Changing a minibinder against a phage tail tube protein

The target is a phage tail tube protein from Hyphomicrobiales.

Target sequence: MDNKGGRVSISINGVNYSPREASVKISPTTVEMENGANGDGTGYSTVKPVLAAADISFDRGQTSGIKWDNAMLLADINVTVNEMDTGVSHLLTSARWSGRPELDTATGEITGLKVETDKYQAV

Starting binder sequence: EENLDLTAELKIKGGKKVKVPARLKIFPRDDGKVLLNITLVDVPIKHKDEIEKYNLNNIPEMDKDSEEYLNLKIKGTDTLIVDGKPIEFEFVLQ

All structures and binding outcomes here are computed predictions, and none has been measured.

The starting binder is the reference for step 1, which changes asparagine 57 to serine and valine 82 to isoleucine. Asn57 hydrogen-bonds to target Ser11, Asn16 and Thr80, while Val82 grazes Glu21. Predicted binding improves, and this design becomes the reference. Ser57 keeps the backbone bonds to Ser11 and Asn16 and bonds to Asn82 instead of Thr80, and Ile82 rests against Ser18. The shorter polar group may fit better, or the longer hydrocarbon may add useful packing.

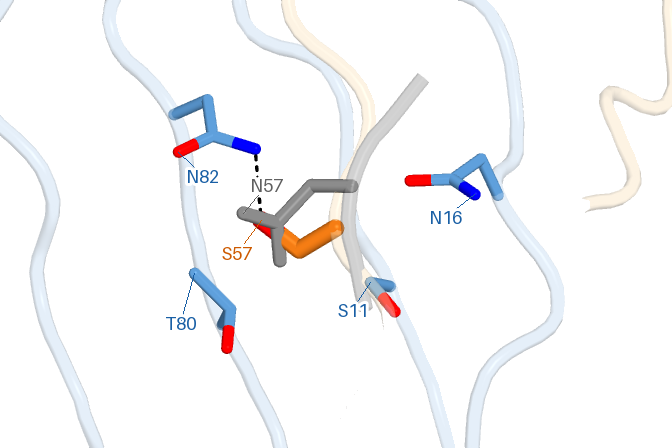
Asparagine 57 to serine beside target Ser11, Asn16, Thr80 and Asn82, with the old side chain gray, the new one orange and the target blue. Throughout, dashed lines are the polar contacts of just the one model drawn; the text goes by what most predictions agree on, which may be fewer bonds.

Step 2 changes glutamate 1 to arginine and phenylalanine 27 to histidine. Glu1 brushes target Gln121, and Phe27 lies against Leu91 and Gln121. The variant ranks lower and is dropped. Both new residues lean toward target Val123, with His27 still on Leu91, while binder Arg23 and Asn37 lose hydrogen bonds. A more polar ring may suit the leucine less well.

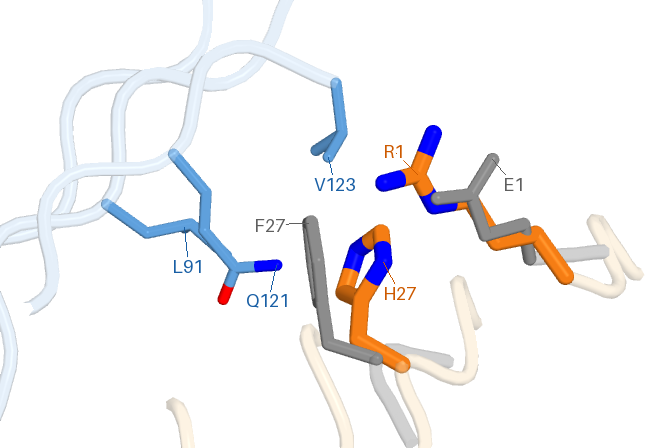
Phenylalanine 27 to histidine and glutamate 1 to arginine near target Leu91, Gln121 and Val123.

In step 3, glutamate 52 goes to aspartate and leucine 80 to glutamine. Glu52 hardly reaches target Arg20, whereas Leu80 covers Asn16, Tyr17 and Ser18. Predicted binding is greatly reduced, and the reference stays. No reliable complex emerges, so there are no new contacts to read, but losing leucine's nonpolar cover is a plausible cause.

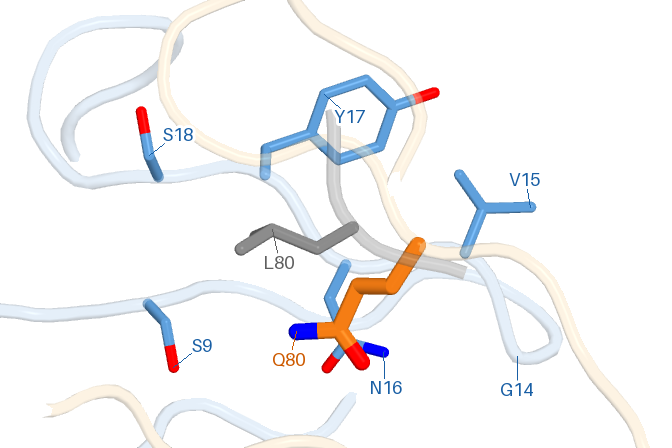
Leucine 80 to glutamine, overlaid near target Asn16, Tyr17 and Ser18.

Step 4 changes isoleucine 81 to leucine and aspartate 83 to glutamate. Ile81 packs against target Val15, Tyr17 and Glu21, and Asp83 forms a salt bridge with Arg60. The pair is expected to hurt and is not kept. Leu81 retains only Tyr17 as a packing partner and loses a backbone bond to Ser18, while Glu83 loses Arg60. Even with similar chemistry, branching and length appear to matter here.

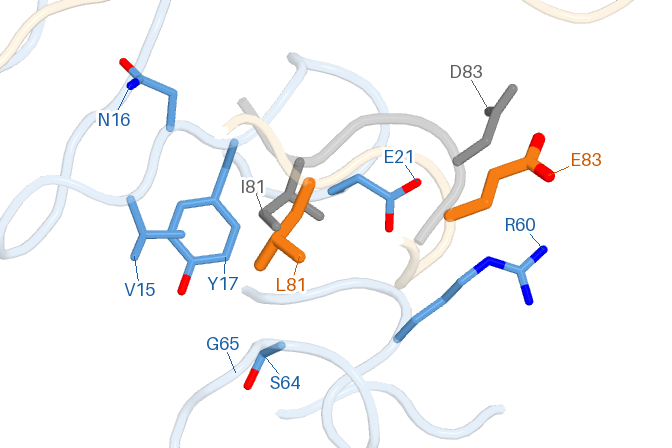
Isoleucine 81 to leucine and aspartate 83 to glutamate near target Val15, Tyr17, Glu21 and Arg60.

Step 5 takes glutamate 52 to glutamine and leucine 56 to lysine. Glu52 sits at the fringe of target Arg20, and Leu56 leans on Asn16. This design ranks far lower, has no dependable docked structure and is set aside. A charge may be costly where leucine covers the target strand, although removing the acid near Arg20 could also contribute.

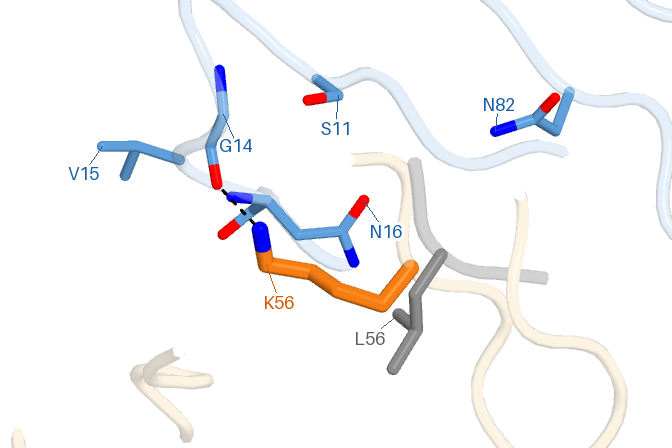
Leucine 56 to lysine near target Asn16 and its neighbors.

Step 6 changes isoleucine 59 to valine and aspartate 78 to asparagine. Ile59 touches target Asn78, and binder Asp78 hydrogen-bonds to target Asn16. The result is expected to be a stronger binder and becomes the reference. Both contacts persist, and binder Lys25 gains a bond to target Gln121. A neutral amide may be easier to bury than an acid, but the contacts do little to explain the gain.

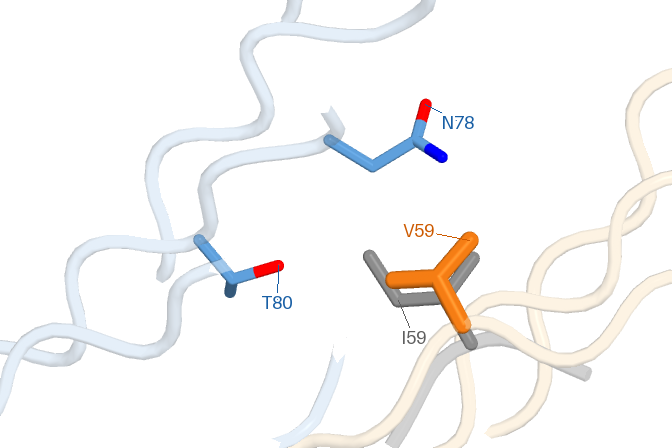
Isoleucine 59 to valine beside target Asn78 and Thr80.

Step 7 changes arginine 23 to alanine and asparagine 37 to isoleucine. Arg23 hydrogen-bonds to target Ser89 and the Gly87 backbone, while Asn37 bonds to Thr80 and touches Leu91. Predicted binding falls sharply, so neither change is kept. Ala23 makes no lasting contact, and Ile37 holds only Leu91. Neither side chain can hydrogen-bond, which probably leaves these polar target groups without partners.

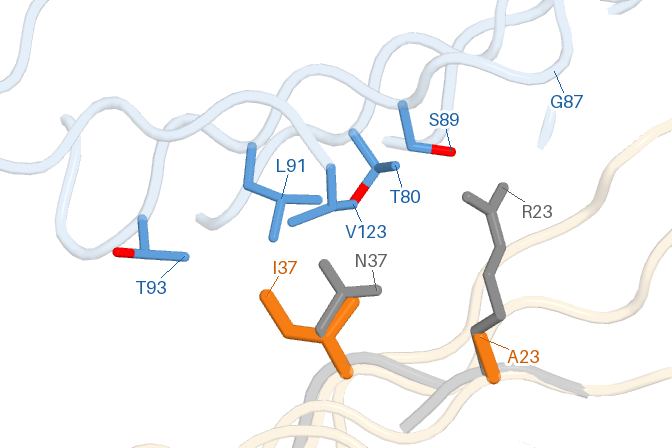
Asparagine 37 to isoleucine and arginine 23 to alanine near target Thr80, Gly87, Ser89 and Leu91.

In step 8, glutamate 1 goes to serine and lysine 25 to valine. Glu1 skims target Gln121, and Lys25 bonds to that glutamine while lying on Leu91. The variant ranks higher and is the new reference. Ser1 takes over the Gln121 bond, Val25 keeps Leu91, and backbone bonds appear to target Arg7, Ser18 and Arg60. Valine favors strands and is a natural partner for leucine, so the pair may divide the work better.

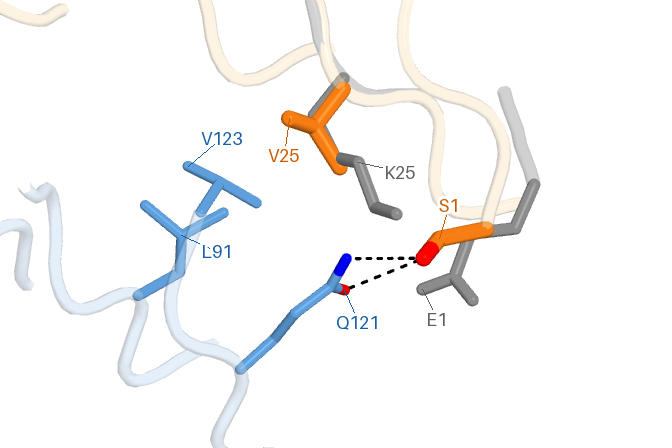
Lysine 25 to valine and glutamate 1 to serine near target Leu91, Gln121 and Val123.

Step 9 changes aspartate 49 to glycine and aspartate 63 to proline. Neither acid has a persistent target contact. Predicted binding is essentially unchanged, and the reference stands. The new residues also stay clear of the target, which likely explains the tolerance.

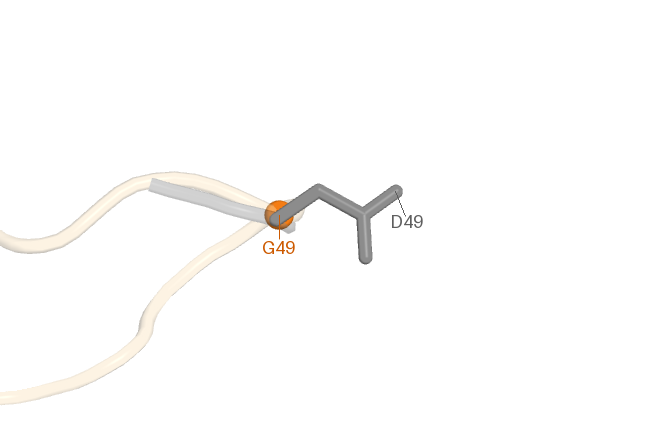
Aspartate 49 to glycine, with no target residue close enough to draw.

Step 10 takes threonine 39 to isoleucine and lysine 46 to glutamate. Thr39 lightly touches target Thr80, Asn82 and Ser89, while Lys46 has no steady partner on the target. A much weaker binder is expected, and it is discarded. Its placement is too uncertain to interpret. Isoleucine might crowd that polar patch, but such faint original contacts do not explain so large a loss.

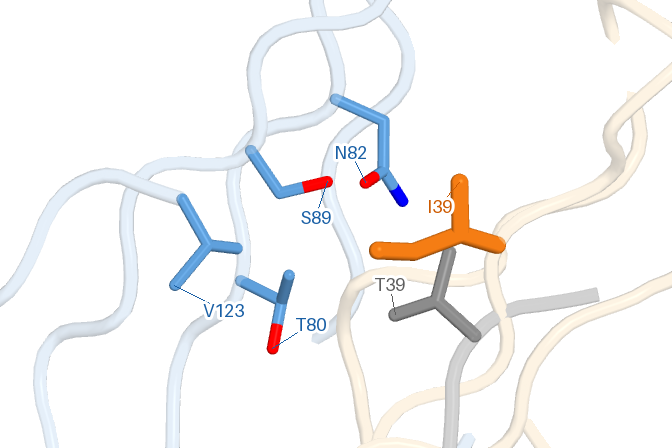
Threonine 39 to isoleucine, overlaid near target Thr80, Asn82, Ser89 and Val123.

Step 11 changes arginine 29 to glutamate and asparagine 37 to serine. Arg29 has no regular target contact, and Asn37 engages Thr80 and Leu91. The design ranks about level with the reference, which is retained. Glu29 grazes target Ser94, and Ser37 only brushes its predecessor's partners. The Thr80 bond thus seems dispensable, suggesting that the loss in step 7 comes from removing Arg23 or from isoleucine's nonpolar bulk.

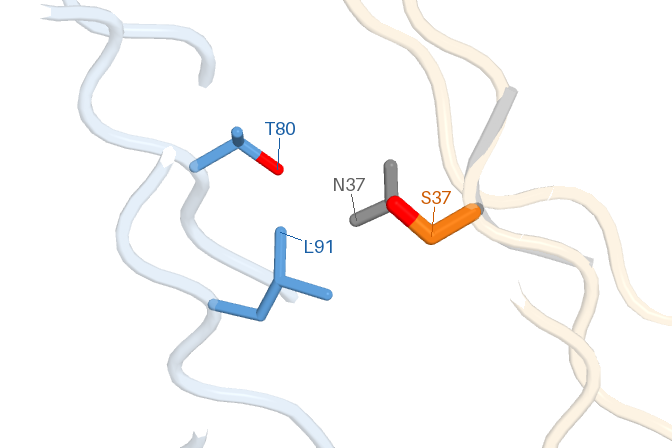
Asparagine 37 to serine beside target Thr80 and Leu91.

Step 12 changes lysine 48 to glutamate and leucine 56 to glutamate. Lys48 sits near the similarly charged target Arg20, and Leu56 rests on Asn16. Predicted binding is strongly reduced, with no trustworthy complex, and the pair is dropped. An acid at 48 should in principle suit Arg20, so suspicion falls on position 56, where both charge signs now accompany large losses.

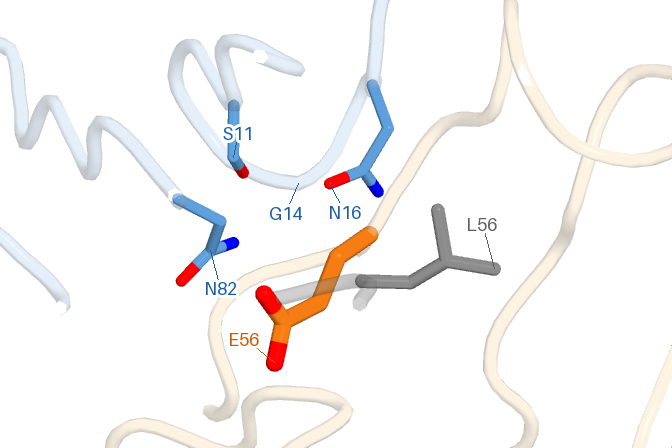
Leucine 56 to glutamate, overlaid near target Ser11, Gly14, Asn16 and Asn82.

In step 13, tyrosine 54 goes to phenylalanine and asparagine 55 to leucine. Tyr54 lies against target Ser18 and Met84, while Asn55 packs against Asn82 and Met84 and makes backbone bonds to Ser9 and Asn82. The variant ranks far lower and is not carried forward. It finds no convincing position on the target. Both changes strip polar groups, which this largely polar surface may need.

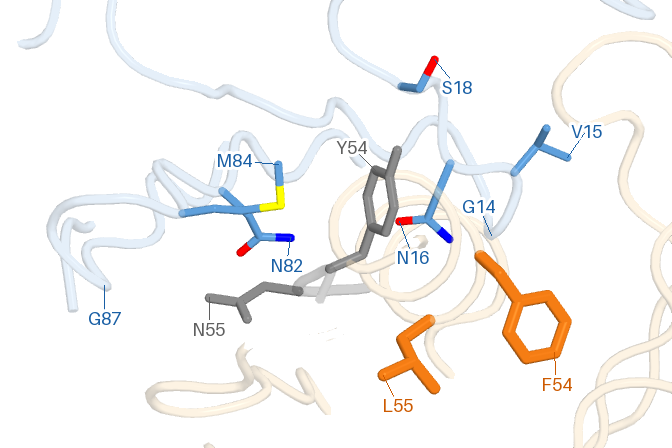
Asparagine 55 to leucine and tyrosine 54 to phenylalanine, overlaid near target Ser18, Asn82 and Met84.

Step 14 changes valine 25 to lysine and serine 57 to asparagine, the starting residues. Val25 touches target Leu91, and Ser57 bonds to Ser11, Asn16 and Asn82. This is expected to hurt greatly, so the reference holds. Lys25 reaches Gln121 and Asn57 bonds to Thr80 again, but backbone bonds from binder Lys53 and Asn55 to target Arg7 and Ser9 disappear. The larger side chains may gain local contacts at the expense of overall fit.

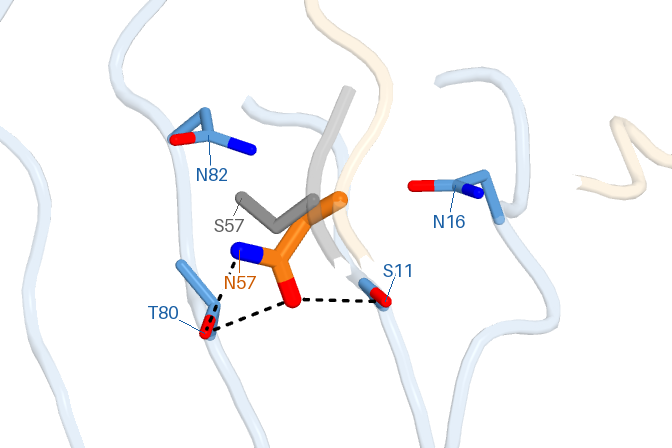
Serine 57 to asparagine beside target Ser11, Asn16, Thr80 and Asn82.

Step 15 takes threonine 79 to aspartate and leucine 80 to glutamate. Thr79 packs against target Val15 and pairs its backbone with Asn16, while Leu80 spans Asn16 to Ser18. Predicted binding drops steeply, and the changes are left behind. No credible complex forms in the model. Adjacent acids probably disrupt this strand pairing, since they repel each other and aspartate is a poor strand former.

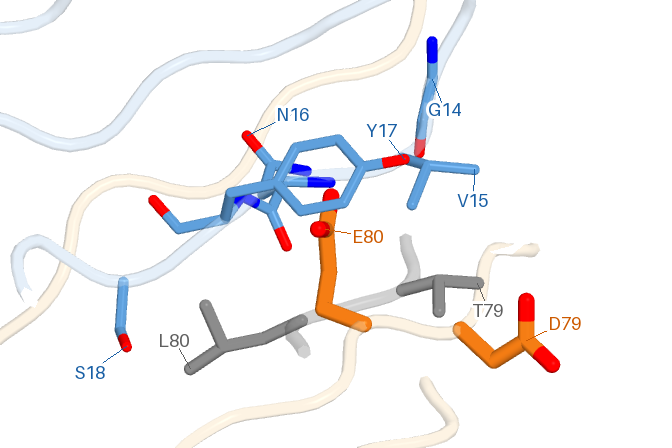
Leucine 80 to glutamate and threonine 79 to aspartate, overlaid along target Gly14 to Ser18.

Step 16 changes serine 1 to tyrosine and aspartate 83 to serine. Ser1 bonds to target Gln121, and Asp83 now forms a salt bridge with Arg20, plus backbone bonds to Glu21 and Arg60. The design ranks much lower and is passed over. Tyr1 keeps the Gln121 bond and adds packing, but Ser83 holds only Glu21. Losing the acid between the arginines is the likelier cause.

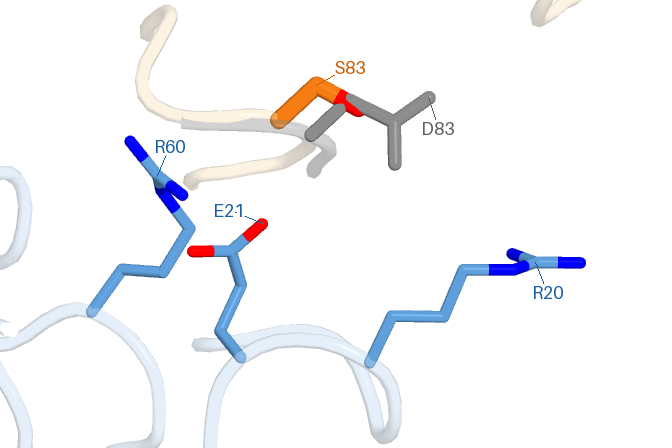
Aspartate 83 to serine near target Arg20, Glu21 and Arg60.

Step 17 changes leucine 80 to arginine and isoleucine 82 to leucine. Leu80 covers target Asn16 to Ser18, and Ile82 meets Ser18. A weaker binder is expected, and the reference is kept. Arg80 touches only Ser18, Leu82 loses steady contact, and the backbone pairing between binder Ile81 and target Ser18 breaks. As in steps 3 and 15, a polar replacement for Leu80 seems to fit poorly.

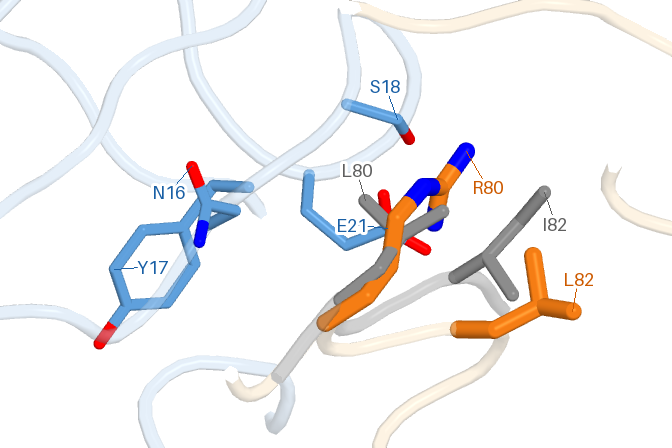
Leucine 80 to arginine and isoleucine 82 to leucine near target Asn16, Tyr17, Ser18 and Glu21.

The best design is the one from step 8, carrying Ser1, Val25, Ser57, Val59, Asn78 and Ile82. It ranks far above the start and has a confidently predicted interface.

Final binder sequence: SENLDLTAELKIKGGKKVKVPARLVIFPRDDGKVLLNITLVDVPIKHKDEIEKYNLSNVPEMDKDSEEYLNLKIKGTNTLIIDGKPIEFEFVLQ

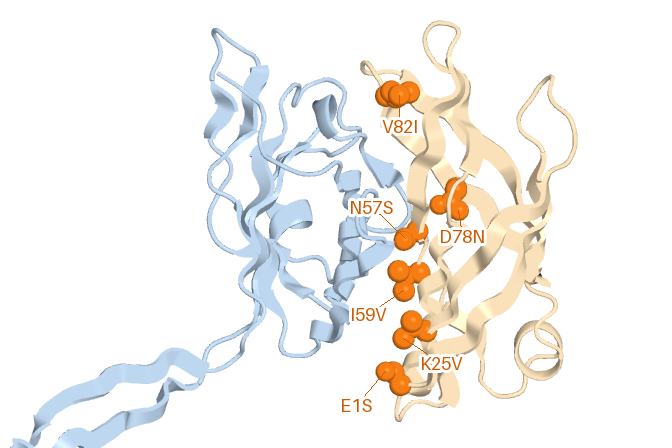
The final complex, with the target pale blue, the binder pale orange and the side chains that differ from the start as orange spheres.

Because the changes come in pairs, each position's role remains an inference. The predictions favor a binder strand that pairs with the backbone of target Asn16 and Ser18, built from binder Thr79, nonpolar Leu80 and branched Ile81 and Ile82. Neutral Asn78 precedes it, and short, acidic Asp83 follows, near target Arg20 and Arg60. On a second binder strand, they favor polar groups at Tyr54 and Asn55, leucine at 56 against target Asn16, and a small serine at 57, with Val59 just beyond.

Elsewhere, the modelled interface prefers nonpolar Val25 and Phe27 against target Leu91, the long hydrogen-bond donor Arg23 toward Gly87 and Ser89, and a small polar residue at position 1 for Gln121. The predictions argue against charge at binder position 56, polar or charged residues at 80, isoleucine at 37 or 39, and replacing Asp83. Glu52 is also safer left alone, while positions 29, 49 and 63 appear more forgiving.